# Minibinder substitutions against a CopG domain protein

A lone phenylalanine marked the start of the β-strand at this site on the ribbon-helix-helix protein CopG domain-containing protein from Eubacteriales. All structures and binding effects were predicted by computer, and none was measured.

Target sequence: MNKNIEKHMEKISQEQVLHLSNFQEINIVSNKQTITQIKKLSQQSGLPVSRVIEAIIRAGLEDLPVAVS

Starting minibinder: PSEEDLQGLIEAAKKEAEIAKRLAEKYGENVEVITVPLELTPENAGKFLLFLAEHLYRFVKGLMDRNEADPEDIEALEEIKRLIERIRRLQ

Computed backbone of the complex, before any changes:
């Protein structure tokens, strides 16, 4: 496993703990195929599912609608 | 938008997601609910909530269309539509 990825993931985890007061728990409902693809992106990227979903939302807000619903 | 208004919208969105889950189960659809911590700041909250509410609307609309849903289930779509309009008014 790439040690730089582990280092950055650990850093991000610690930074997120310091800022948790702004986080809200949001429920996402979707078909299982879509959720499976989101989890696969999380595994492939090394990002938590929450960060993958945030990236999807940001991409949709910029120029591309989210095609997977 | 005040923090109180934002919390009300978040709670409304949670309620609508639960209704959507129950509706999907009624029609035997294979769905998943995941709970995700998202950072909602004053700058992004309206946009994120709007995106999520519109996703939920499309999810329920598609579910109802695929299954020729009972007419009484239209109330679920109307509730999500009203949530979307509440969010848009706060932007």

The 91-residue binder paired its strand with target Gln24 to Ser30 and laid its second helix against target Val29, Ile57 and Leu61. Each candidate was compared with the reference, the best design up to that point. Residues belong to the binder unless marked as the target's.

## L38R+L52F

Strand residue Leu38 made a backbone hydrogen bond with target Gln24 and touched target Ile26, while Leu52 in the second helix met target Ile57. With L38R+L52F, recognition was predicted to deteriorate sharply. No reliable pose emerged. A charge or extra bulk may have disrupted the hydrophobic packing.

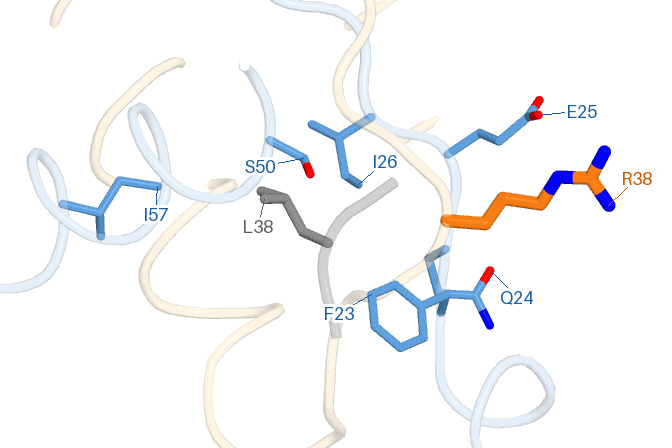
L38R laid onto the earlier pose near target Gln24 and Ile26, with the old side chain gray, the new one orange and target residues blue. Only one of the repeated predictions is pictured each time, with dashes for its possible hydrogen bonds; some don't hold up in repeat predictions, and the text doesn't count them.

## L6H+I34L+F48Y

Leu6 in the first helix had no lasting target contact. Strand residue Ile34 touched target Ile28 and Ile35, and Phe48 in the second helix lay against target Glu54, Ile57 and Leu61. The computed call was better, and this candidate became the reference.

Tyr48 kept the ring's packing and added hydrogen bonds to target Glu54 and Arg58. Leu34 reached target Val49 and Ile53, while His6 stayed uninvolved. A hydroxyl plausibly suited the charged rim of this hydrophobic patch, although no substitution was isolated.

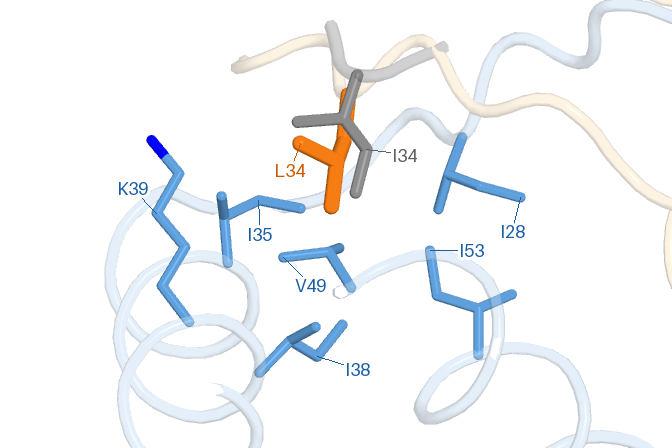
I34L among target Ile28, Ile35, Val49 and Ile53.

## E32T+L34V

On the strand, Glu32 formed a salt bridge with target Lys39, and Leu34 contacted target Ile35, Val49 and Ile53. Under E32T+L34V, modelled affinity moved far downward. Both new residues kept their backbone pairing and touched target Ile35, but the salt bridge and the other leucine contacts vanished, probably because the side chains were too short.

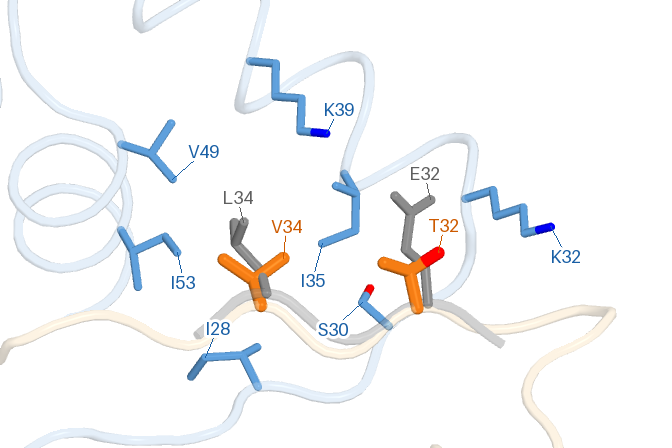
E32T+L34V near target Ile35, Lys39, Val49 and Ile53.

## A17G+K21H

In the first helix, Ala17 touched target Asn27 and hydrogen-bonded to it through the backbone, while Lys21 only grazed it. With A17G+K21H, recognition was expected to improve, and both were carried forward. His21 hydrogen-bonded to target Asn27, which Gly17 hardly reached. Removing the methyl group may have made room for that arrangement.

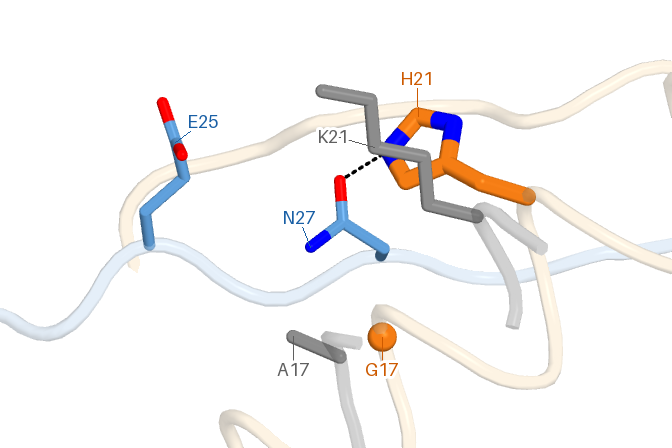
A17G+K21H beside target Glu25 and Asn27.

## N44I+Y48L

Asn44 in the second helix brushed target Glu54, and Tyr48 hydrogen-bonded to target Glu54 and Arg58. The predicted call was far worse. The complex could not be placed with confidence. Losing the tyrosine's ring and hydroxyl was a likely cause, though Ile44 may have contributed.

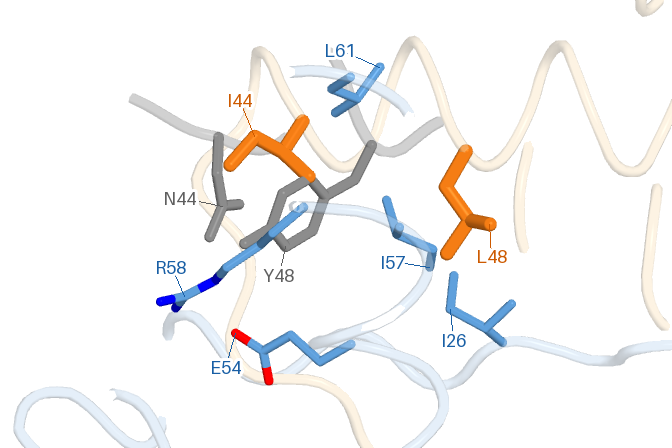
N44I+Y48L with target Glu54, Ile57, Arg58 and Leu61.

## V36I

Mid-strand Val36 paired with the backbone of target Ile26 and touched target Val49 and Ser50. Under V36I, computed affinity hardly moved, and the reference stood. Ile36 kept the pairing and traded target Val49 for Ile53, apparently an even exchange of hydrophobic contacts.

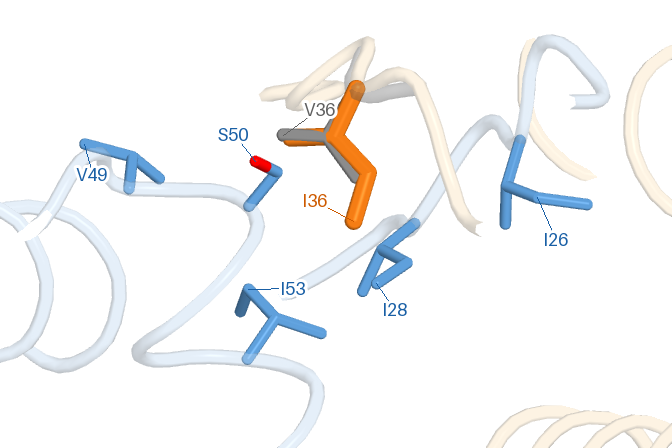
V36I near target Ile26, Val49, Ser50 and Ile53.

## K14Y+G17Y

From the first helix, Lys14 and Gly17 only skimmed target Gln24 and Asn27, respectively. With K14Y+G17Y, predicted recognition deteriorated greatly. Tyr14 remained marginal, whereas Tyr17 spread over target Glu25, Ile26 and Asn27. His21 and Asn30 lost their hydrogen bonds to the target, suggesting that the ring displaced its neighbours.

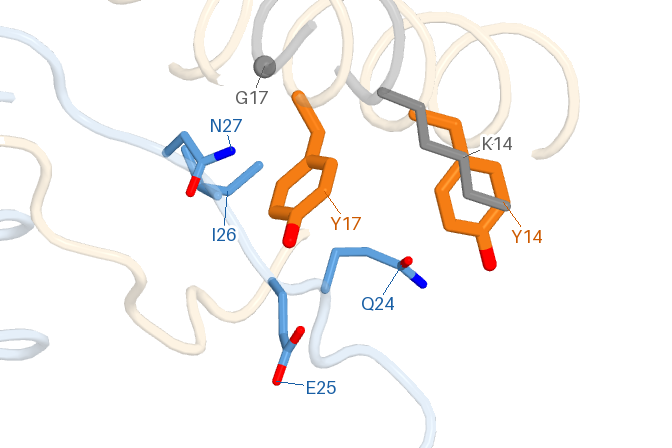
K14Y+G17Y along target Gln24 to Asn27.

## E39H

Glu39, at the strand's end, rested on target Phe23. The modelled call was no real difference, so glutamate stayed. His39 additionally touched target Val17 and Asn22 and hydrogen-bonded to the backbone of target His19. These contacts lay largely on a loop, whose mobility may have limited their value.

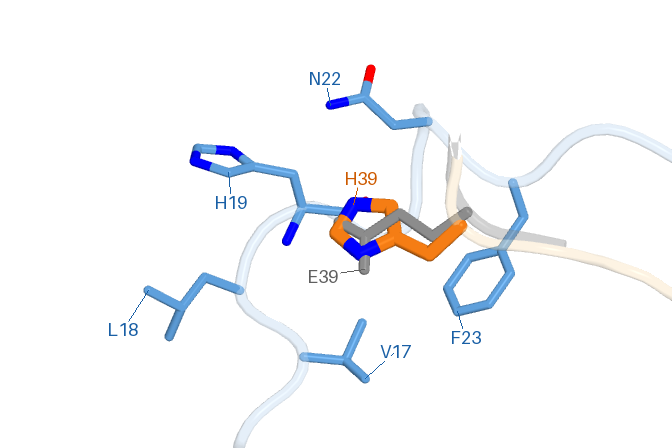
E39H near target Val17, His19, Asn22 and Phe23.

## N30D

Loop residue Asn30 shared a backbone hydrogen bond with target Lys32. Under N30D, expected affinity stayed about level, and the reference was kept. Asp30 made the same bond, which presumably depended little on the side chain.

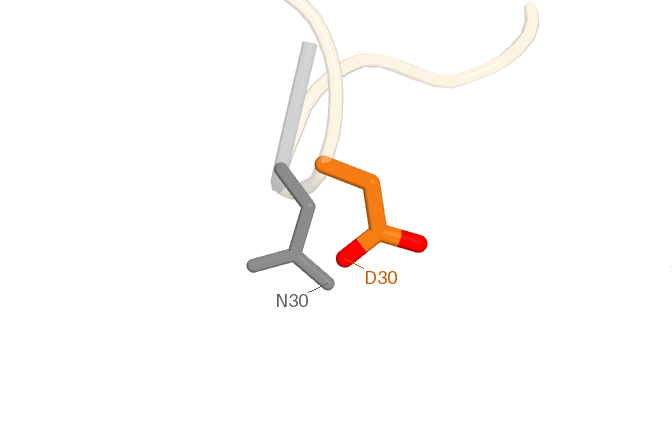
N30D, with no target residue close enough to be drawn.

## F59I+I74V

Phe59 in the second helix covered target Val29 and Ser30, while Ile74 in the third had no consistent target contact. With F59I+I74V, recognition was predicted to continue essentially unaltered, and neither was retained. Ile59 touched only target Ser30, and Val74 made no steady contact. Val31 now met target Val29, perhaps compensating for the missing ring.

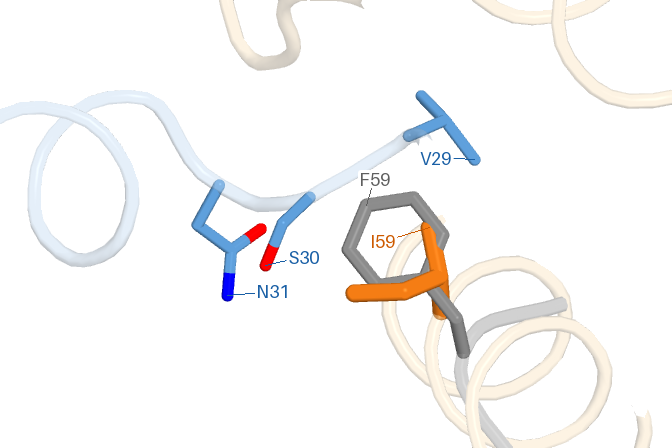
F59I beside target Val29, Ser30 and Asn31.

## P37S+L40H

Pro37 in the strand contacted target Phe23 and Ser50. Leu40, in the following loop, paired with the backbone of target Asn22 and leaned on target Gln24. The computed call was much worse. Ser37 lost target Ser50, while His40 kept leucine's contacts and added target Phe23. Either the loss of proline's rigidity or polarity at position 40 could have been responsible.

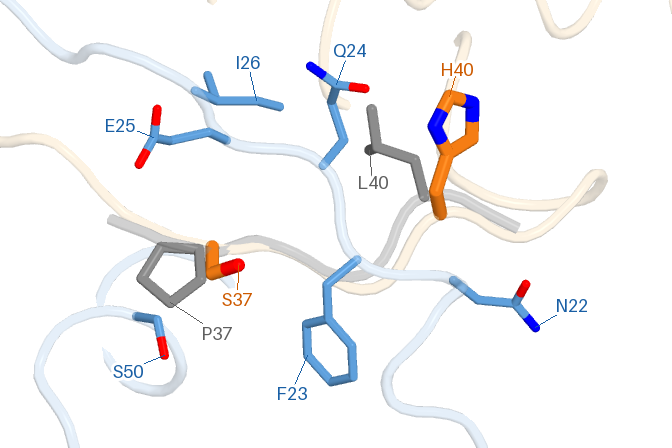
P37S+L40H near target Asn22, Phe23, Gln24 and Ser50.

## G17T+E39L

Gly17 scarcely met target Asn27, and Glu39 lay on target Phe23. Under G17T+E39L, predicted affinity moved downward. Thr17 hydrogen-bonded to target Glu25 and Asn27, and Leu39 touched target Asn22 and Phe23. As with Tyr17, the hydrogen bonds from His21 and Asn30 disappeared, which hinted at crowding at position 17 without excluding an effect of Leu39.

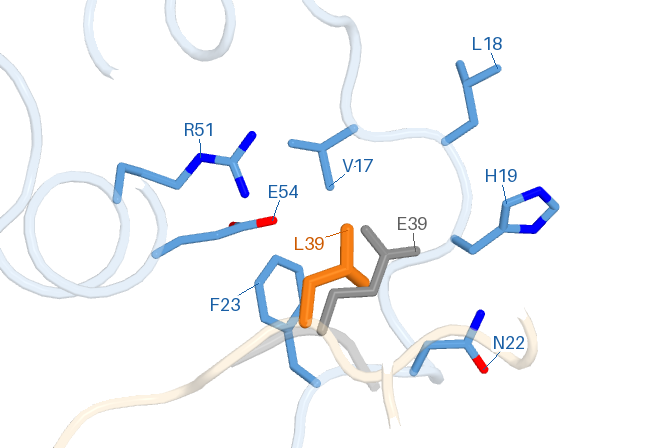
E39L beside target Asn22 and Phe23.

## L40R+F51L

Leu40 touched target Gln24, and Phe51 in the second helix sat against target Ile57, Gly60 and Leu61. With L40R+F51L, modelled recognition deteriorated severely. Arg40 preserved the old contacts, but Leu51 missed target Gly60, and Tyr48 lost its hydrogen bond to target Glu54. A ring may have better filled the hollow over that glycine, though the new charge could also have mattered.

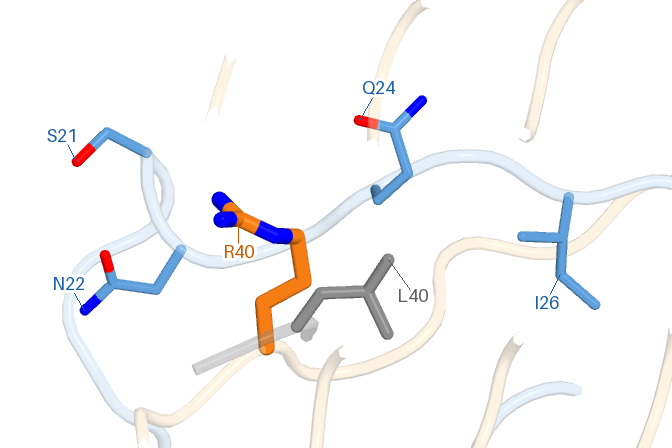
L40R near target Asn22, Gln24 and Ile26.

## L56N

Leu56 in the second helix made only glancing contact with target Val29 in the reference. The predicted call was better, and L56N was carried forward. Asn56 packed against target Val29 and hydrogen-bonded to the backbone of target Asn27 and Val29. Its amide, both donor and acceptor, probably satisfied strand groups that leucine could not. Elsewhere, Lys14 gained a hydrogen bond to target Gln24, and His21 lost its bond to target Asn27.

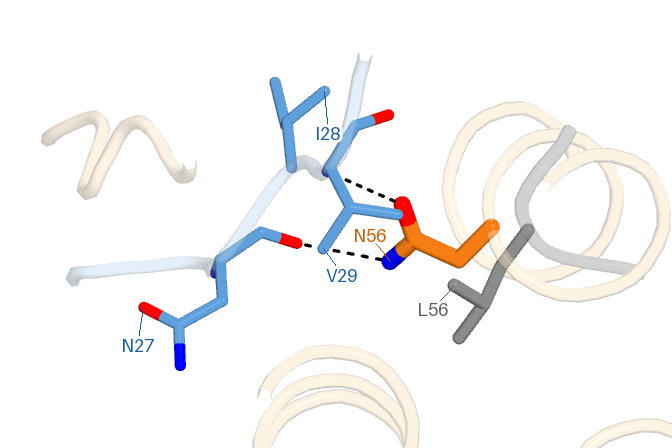
L56N against target Asn27, Ile28 and Val29.

## A24M+L40Q

Ala24 in the first helix touched target Val29, and Leu40 still rested on target Gln24. Under A24M+L40Q, computed affinity fell steeply. There was no dependable pose to explain why. Methionine may have been too large, or glutamine too polar.

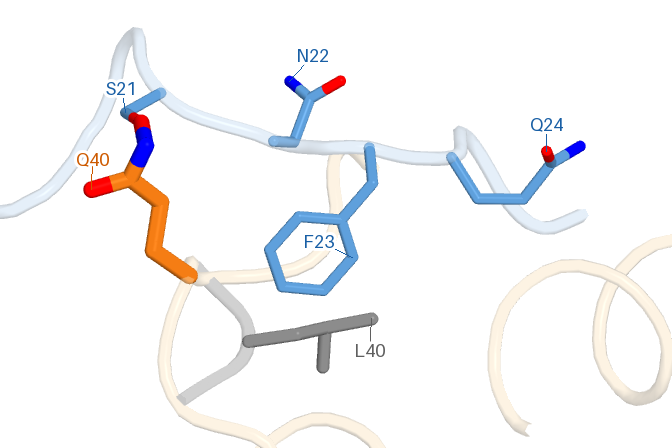
L40Q with target Asn22, Phe23 and Gln24.

## L34H+N56H

Leu34 contacted target Ile35, and Asn56 bridged the backbone of target Asn27 and Val29. With L34H+N56H, recognition was expected to deteriorate greatly. His34 placed a polar ring against target Ile35 and Ile53, while His56 kept the bond to target Val29 alone. Either the polarity mismatch or the missing bond could have accounted for the decline.

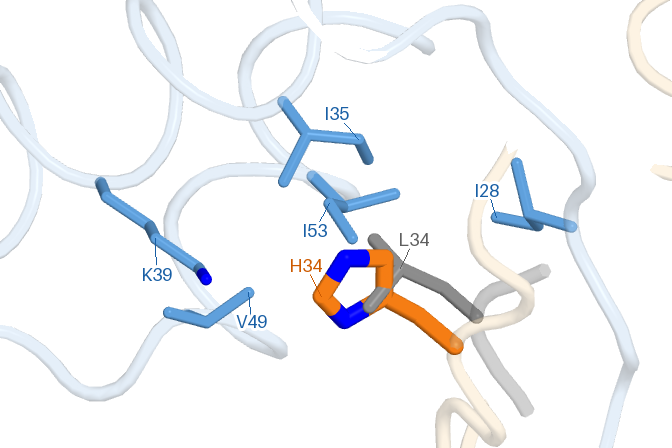
L34H among target Ile28, Ile35 and Ile53.

## The resulting design and the target's preferences

The best design was the L56N candidate, which carried L6H+A17G+K21H+I34L+F48Y+L56N. It was predicted to bind far better than the start, with a confidently modelled interface.

Final sequence: PSEEDHQGLIEAAKKEGEIAHRLAEKYGENVEVLTVPLELTPENAGKYLLFLAEHNYRFVKGLMDRNEADPEDIEALEEIKRLIERIRRLQ

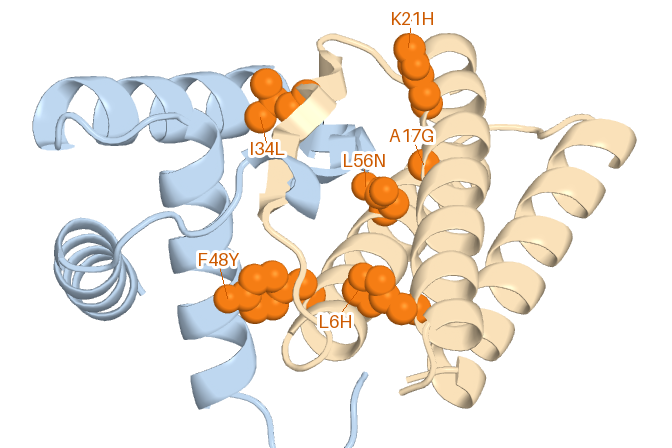
The whole final complex, with the target pale blue, the binder pale orange and side chains that differ from the start as orange spheres.

The predictions favored backbone pairing from positions 32 to 40, supported by a glutamate at 32 reaching target Lys39, leucine at 34, and valine or isoleucine at 36. On the second helix they favored tyrosine at 48 beside target Glu54 and Arg58, an aromatic ring at 51 over target Gly60, and a small amide at 56 facing the target's backbone. Only the gain from Asn56 was isolated. Glycine at 17 together with histidine at 21 suited the region around target Asn27, while positions 30, 39 and 59 tolerated some change.

The predictions disfavored candidates with larger residues at 17 or 24, shorter ones at 32, 34, 48 or 51, or polar replacements for Leu34, Pro37, Leu38 or Leu40, although all of these came in paired substitutions. Added contacts alone did not reliably raise predicted affinity.